# Lab notebook: a helical minibinder against a ParB/Sulfiredoxin domain

The target is a ParB/Sulfiredoxin domain-containing protein from Bacillaceae; the sequence used may be only one domain of it. ParB proteins are best known for their role in bacterial chromosome segregation.

Target sequence: MKLMKLSPAFKPCQPVEGEEVFANGVIRWNISKMQEYIDAHPEEIEFKQMEMKLLTNEYTNIDLDHVPTVDLSTPIILVEFNPKIQDHLIDGRHRVTRARELGVTTLPAYKLTRDQHILFLASQTGYEAYVRYWNEKARNWYEDERKR

The binder is a 66-residue minibinder built from helices.

Starting binder: MRELLKKFTPEVLDMIRQFAKYFLENTNIKTYEEAWDYAVREQLASMDVDKSLYDKVVDALEKYRQ

Backbone model:
Amino acid sequence: MKLMKLSPAFKPCQPVEGEEVFANGVIRWNISKMQEYIDAHPEEIEFKQMEMKLLTNEYTNIDLDHVPTVDLSTPIILVEFNPKIQDHLIDGRHRVTRARELGVTTLPAYKLTRDQHILFLASQTGYEAYVRYWNEKARNWYEDERKR
Amino acid sequence: MRELLKKFTPEVLDMIRQFAKYFLENTNIKTYEEAWDYAVREQLASMDVDKSLYDKVVDALEKYRQ
């Protein structure tokens, strides 16, 4: 829940041809590099069984031909998106779709903290916009807690 | 169209407002209305929405700009 400071050391994780990207508006993550990081640092990455009914983001552009081919044992990727949305799906939407079709209630998941997933932001502009967004949500969360 | 508009939840709209404010403050975009329009269109692009729908969605979301 801490506020973010812009890091002068930030370097955009620009995707190369063939790498997968997740986008939410102007903010884009390099999923391929994120997966490489997860594979290289298993002891630093939270692993859990995620309940499918608790996932809140909506998915578009599902390739129906791909859905039956997915391996549900491959962990999905969740990120700390803002102080209130702590399990935001960033990779695995076809696995979630398939799990729901089959009535599977949980899937294995990696969860990246804010400080972990921002390393894979694909542009300087997206990074700066995300920092502004995070800080506004964190300030509003702090204001709400103080009033309780 | 109605199903598409439902995806613009209060949280998504707040995110769009914050992006718009960022662009107004940090780019050559001159007005909040232009920055909002840009941020909405970027959201639609990230959702793989058909570009033929962009103007209709932007018009429908104008009431949430503030």

Everything below, structures and outcomes alike, comes from computational prediction, not measurement, and real binding may differ.

The target's site combines several surfaces. One is a helical face with T125, E128, A129, R132, Y133, E136 and K137. Beside it lie a strand and turn, A23 to I27, and two loops, one with E58 to N61 and the other with F81 and N82. The site therefore offers greasy patches, exposed backbone and charges of both signs. Binder helix 2 lies along the target's helical face, helix 3 covers the turn, and helix 1 reaches the E58 loop.

Each design changed the parent, meaning the best binder so far. A change was carried forward only if the prediction improved.

## 1. Y22→M

The interface with the target after Y22→M was plausibly much less stable, so the parent stayed. In the parent, Y22 on helix 2 hydrogen-bonded to target E128 and packed against E128, A129 and R132. The model could not place M22 with confidence. Methionine is greasy and flexible but has no hydroxyl or aromatic ring, which probably left this mixed polar and nonpolar patch poorly served.

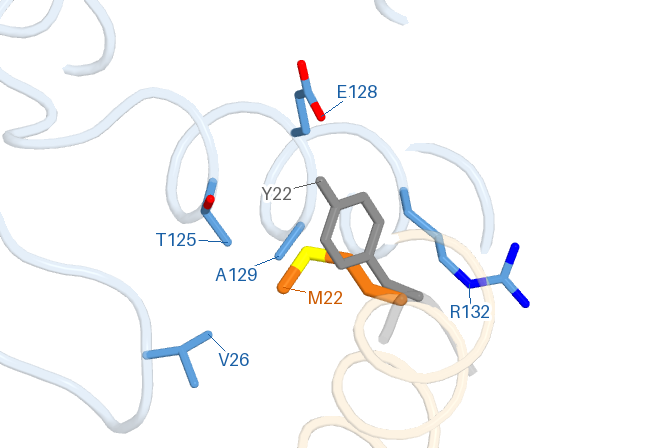
Close-up of Y22→M, laid onto the earlier design's pose, with the old side chain gray, the new one orange and target residues V26, T125, E128, A129 and R132 blue. In every panel, a dashed line is a polar contact in that particular model; the description keeps to bonds found in a majority of the models.

## 2. Q43→N

Checked in silico, Q43→N looked like a large binder downgrade, and the parent was kept. Q43 on helix 3 hydrogen-bonded to target N24 and packed on G25. Asparagine carries the same amide on a shorter side chain, and its position could not be predicted reliably. The likely problem was reach, since the polar chemistry was unchanged.

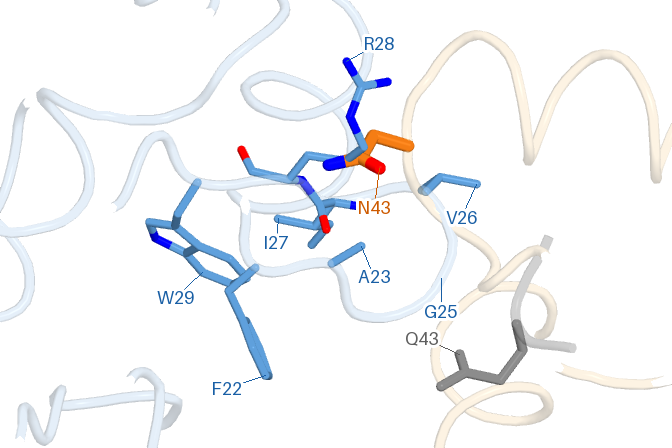
Close-up of Q43→N, laid onto the earlier design's pose, with target residues F22, A23, G25, V26, I27, R28 and W29.

## 3. L24→Y

Within the binder, the L24→Y change decreased its predicted affinity for the target, and the parent stood. Neither L24 nor Y24, on helix 2, held a steady target contact. Elsewhere, E42 gained a salt bridge with target R28, while K7 lost its packing on E58, S46 its packing on G25, and the backbone of M47 its hydrogen bond to T60. The bulkier, more polar tyrosine may have disturbed the binder itself, but the contacts do not settle this.

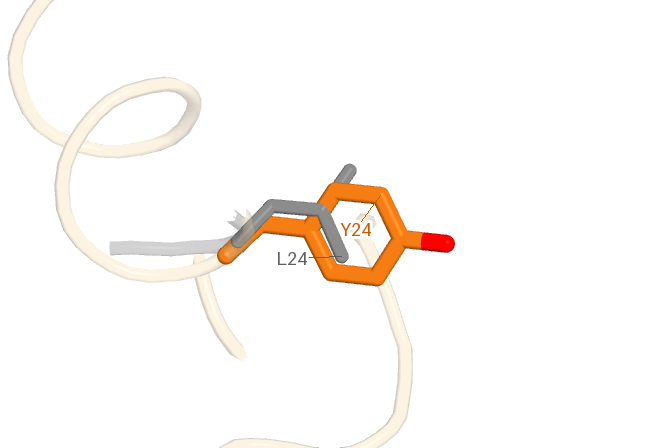
Close-up of L24→Y, where no target residue is close enough to be drawn.

## 4. E25→R

The E25→R design was compared with the parent, and its predicted binding was judged far worse. The parent remained in place. E25 on helix 2 formed a salt bridge with target R132. R25 instead put a second positive charge close to that arginine, so repulsion is the likely reason. A new salt bridge between E42 and R28 did not make up for it, and contacts from K7 to E58 and M47 to T60 also disappeared.

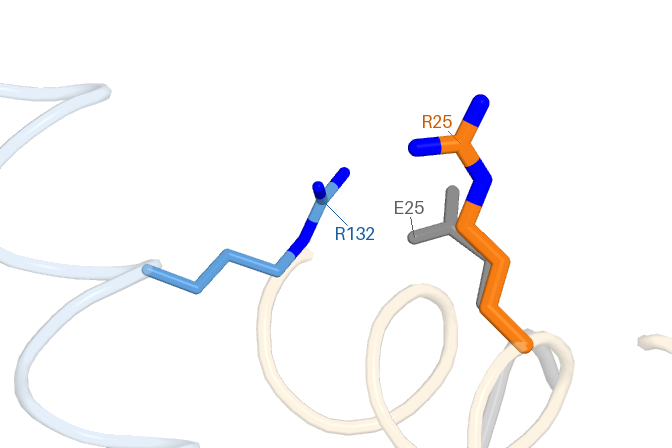
Close-up of E25→R beside target residue R132.

## 5. E42→K

The effect of E42→K on predicted binding was strongly detrimental, so the parent was retained. E42 on helix 3 had packed against target G25 and V26. K42 reversed the charge and had no dependable predicted position. Target R28 lies near enough to pair with E42 in some other designs, so a positive side chain here was probably unwelcome.

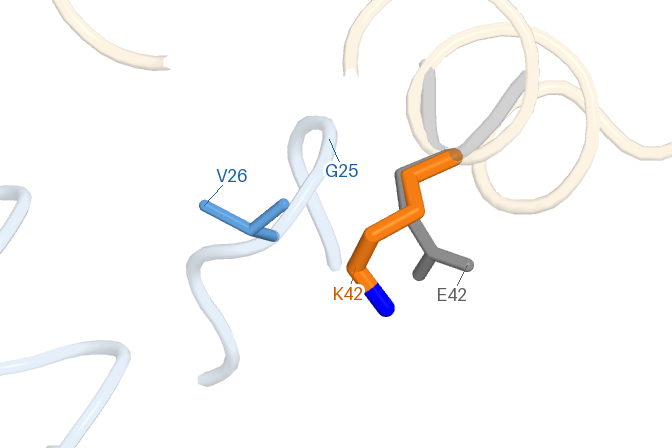
Close-up of E42→K, laid onto the earlier design's pose, with target residues G25 and V26.

## 6. F23→Y

On helix 2, facing target V26 and T125, F23→Y was predicted to weaken binding markedly. The parent did not change. Y23 still packed on V26 but lost T125. Q43 gained a side-chain hydrogen bond to the backbone of G25, while K7 lost its packing on E58. The two aromatic rings are alike, so the added polar hydroxyl probably fitted this greasy spot poorly.

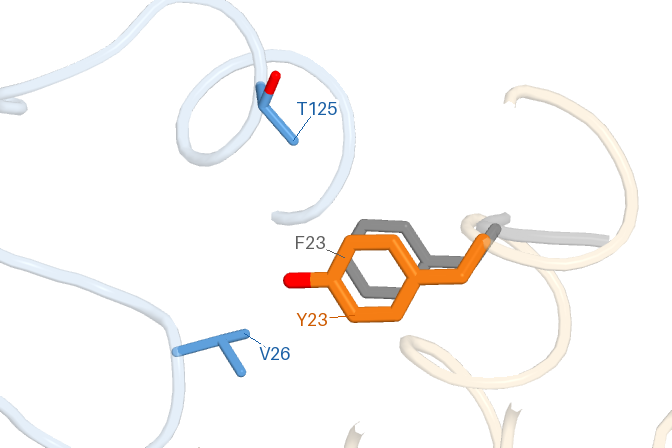
Close-up of F23→Y with target residues V26 and T125.

## 7. K21→A

The modelled interface with the target after K21→A was plausibly about as stable as before. With no gain, the parent was kept. K21 on helix 2 made only marginal contact with target R132, and so did A21. K7 lost its packing on E58, without a clear overall penalty. The lysine's length and charge were probably contributing little here.

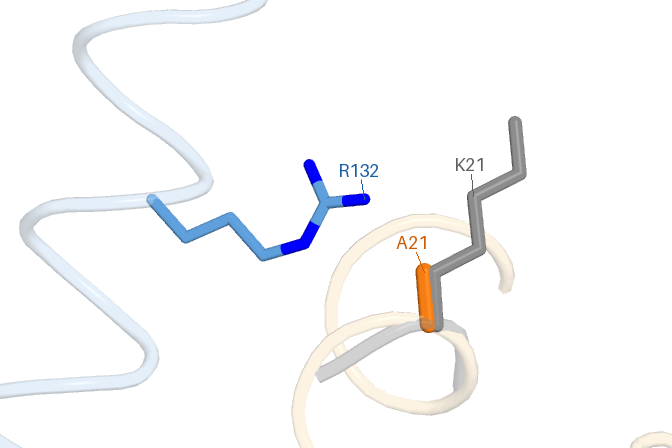
Close-up of K21→A with target residue R132.

## 8. E11→Q

Checked in silico, E11→Q looked like a severe binder downgrade, and the parent was unchanged. E11 on helix 2 had a salt bridge with target K137, hydrogen bonds to N82 and Y133, and packing on I85. Q11 kept only the I85 packing. Glutamine is nearly the same size but uncharged, so the missing negative charge is the likeliest explanation.

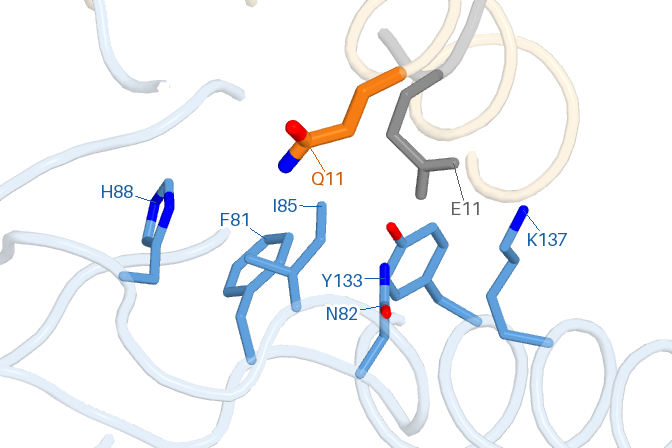
Close-up of E11→Q with target residues F81, N82, I85, H88, Y133 and K137.

## 9. E11→P

Within the binder, the E11→P change sharply decreased its predicted affinity for the target. The parent stayed as it was. The same E11 contacts were at stake, with K137, N82, Y133 and I85, and P11 had no trustworthy predicted placement. Proline also lacks the negative charge, and it is generally disruptive within a helix, so both effects may have contributed.

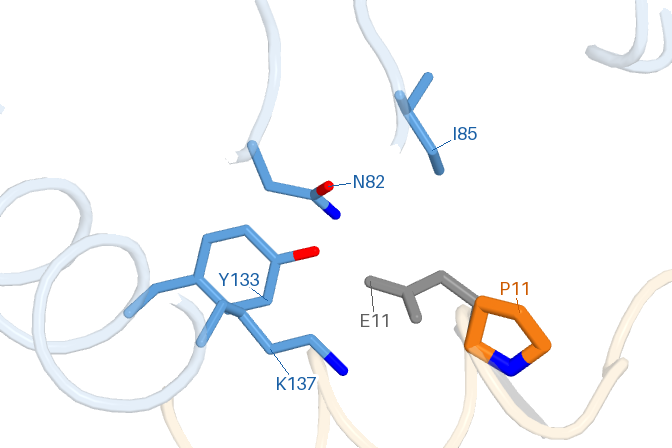
Close-up of E11→P, laid onto the earlier design's pose, with target residues N82, I85, Y133 and K137.

## 10. K7→N

The K7→N design was set against the parent, and its predicted binding was judged worse, so the parent held. K7 on helix 1 had paired its charge with target E58 and packed on E58 and T60. N7 kept only a glancing contact with T60. Asparagine is shorter and uncharged, so it probably could not replace either the reach or the attraction to E58.

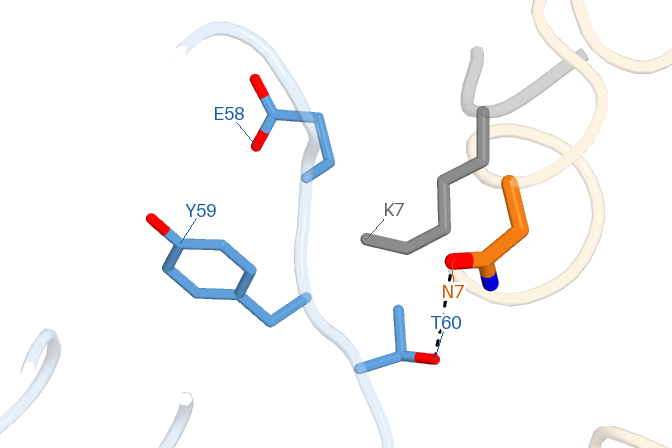
Close-up of K7→N with target residues E58, Y59 and T60.

## 11. E25→D

The effect of E25→D on predicted binding was detrimental, though less so than E25→R, and the parent was retained. D25 still made the salt bridge with target R132, while K7 lost its packing on E58. Retaining the negative charge was evidently not enough in the model. The shorter side chain may have paired less comfortably, but the contacts do not show why.

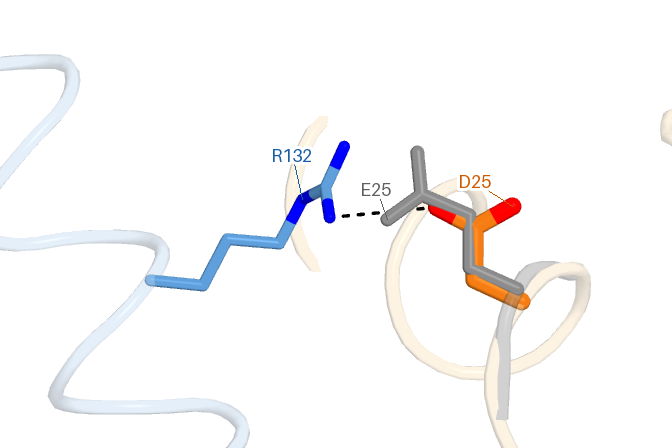
Close-up of E25→D with target residue R132.

## 12. D14→I

On helix 2, opposite target K137, D14→I was predicted to weaken binding substantially. The parent was not replaced. D14 had formed a salt bridge with K137, and the model gave I14 no reliable position. Isoleucine offers a positively charged partner nothing to pair with, which probably explains the loss.

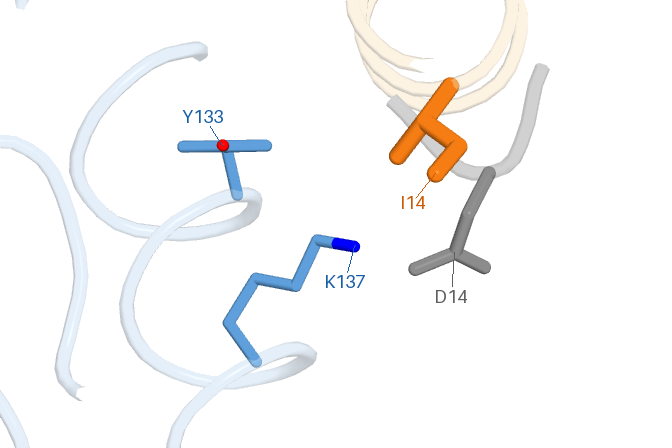
Close-up of D14→I with target residues Y133 and K137.

## 13. M47→V

The modelled interface with the target after M47→V was plausibly far less stable, so the parent remained. The backbone of M47, on helix 3, had hydrogen-bonded to target T60. V47 packed on T60, and its backbone hydrogen bond moved to N61. E11 also lost its packing on I85. Valine is shorter and branched, which may have shifted the local fit, but these contacts hardly account for so large a drop.

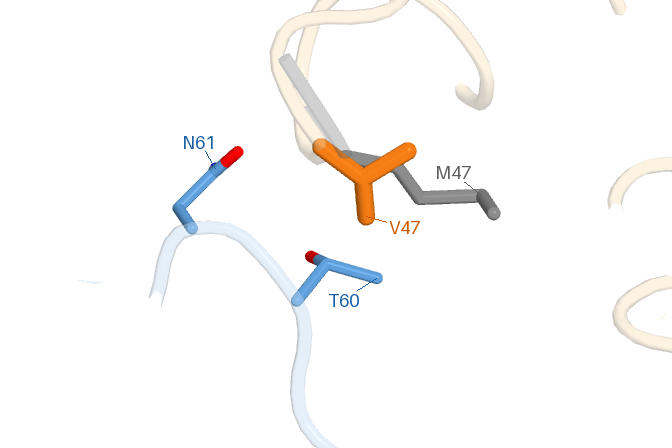
Close-up of M47→V with target residues T60 and N61.

## 14. M47→Y

Checked in silico, M47→Y looked like a wash, and the parent was kept. Y47 packed on target T60 in place of the backbone hydrogen bond. E42 gained a salt bridge with R28, while K7 lost packing on E58 and S46 lost packing on G25. A large side chain seems tolerable here, perhaps because gains and losses roughly cancelled.

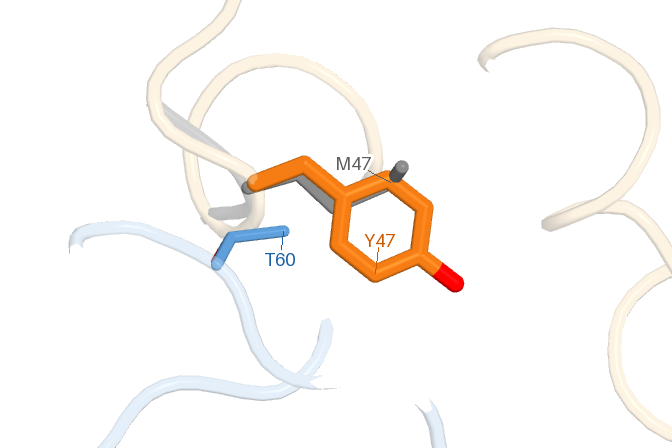
Close-up of M47→Y with target residue T60.

## 15. V12→K

Within the binder, the V12→K change increased its predicted affinity for the target, and this design became the new parent. V12 on helix 2 had no steady target contact. K12 hydrogen-bonded to target N24, and Q18 gained a hydrogen bond to R132. A long polar side chain probably turned an idle position into a useful one.

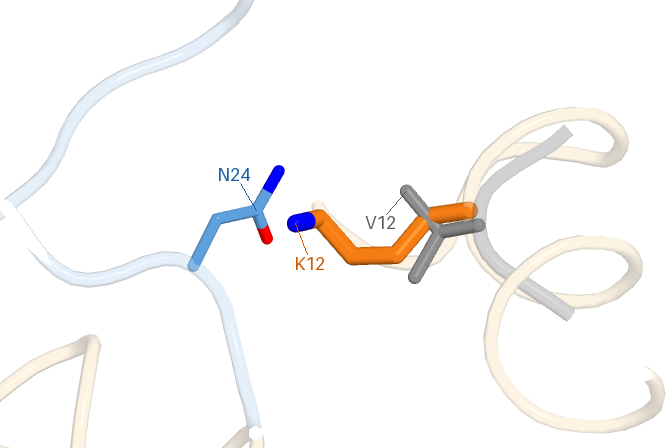
Close-up of V12→K with target residue N24.

## 16. Q18→I

The Q18→I design, which also carried K12, was compared with the new parent. Its predicted binding was judged better, and it became the parent in turn. Q18 on helix 2 had hydrogen-bonded to target R132 and packed on Y133 and E136. I18 gave up that hydrogen bond but packed on all three residues, while K21 lost its packing on R132. A greasy side chain probably suits the surface beside Y133 better than an amide.

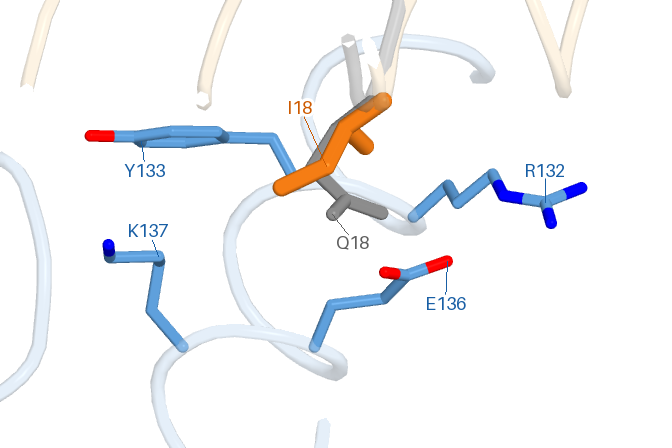
Close-up of Q18→I with target residues R132, Y133, E136 and K137.

## The final design

The best design overall carries V12→K/Q18→I and is predicted to bind far better than the starting binder.

Final binder: MRELLKKFTPEKLDMIRIFAKYFLENTNIKTYEEAWDYAVREQLASMDVDKSLYDKVVDALEKYRQ

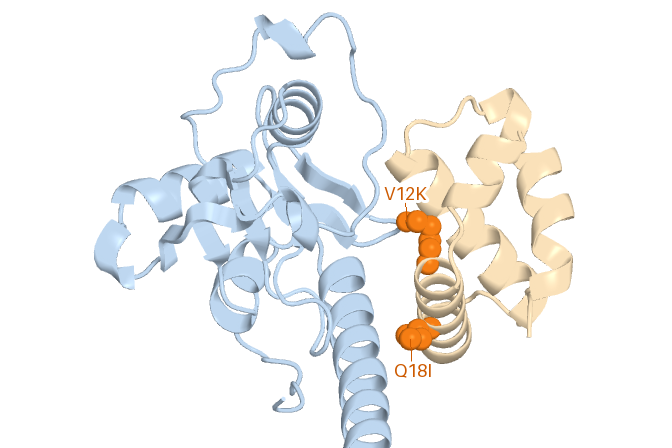
The whole final complex, with the target pale blue, the binder pale orange and the side chains that differ from the start shown as orange spheres.

## What this target wants from a binder

The predictions favor a helix 2 that matches the target's helical face in both charge and grease. Acidic residues belong at E11 and D14, facing K137, and at E25, facing R132. Glutamate was preferred to aspartate at 25, and arginine there was strongly disfavored. F23 should stay purely hydrophobic against V26, while Y22 appears to need both its ring and its hydroxyl near E128, A129 and R132. Isoleucine at 18 suits R132, Y133 and E136, and lysine at 12 can reach N24.

On helix 3, Q43 needs its full length to reach N24, and E42 should not become lysine. Position 47 tolerated tyrosine but not valine, for reasons that remain unclear. On helix 1, lysine at 7 was favored over asparagine near E58 and T60.

What to avoid is positive charge facing R132, loss of negative charge facing K137, and shortened side chains where reach matters. Position 21 looks permissive. Position 24 does not, even though it makes no steady contact with the target.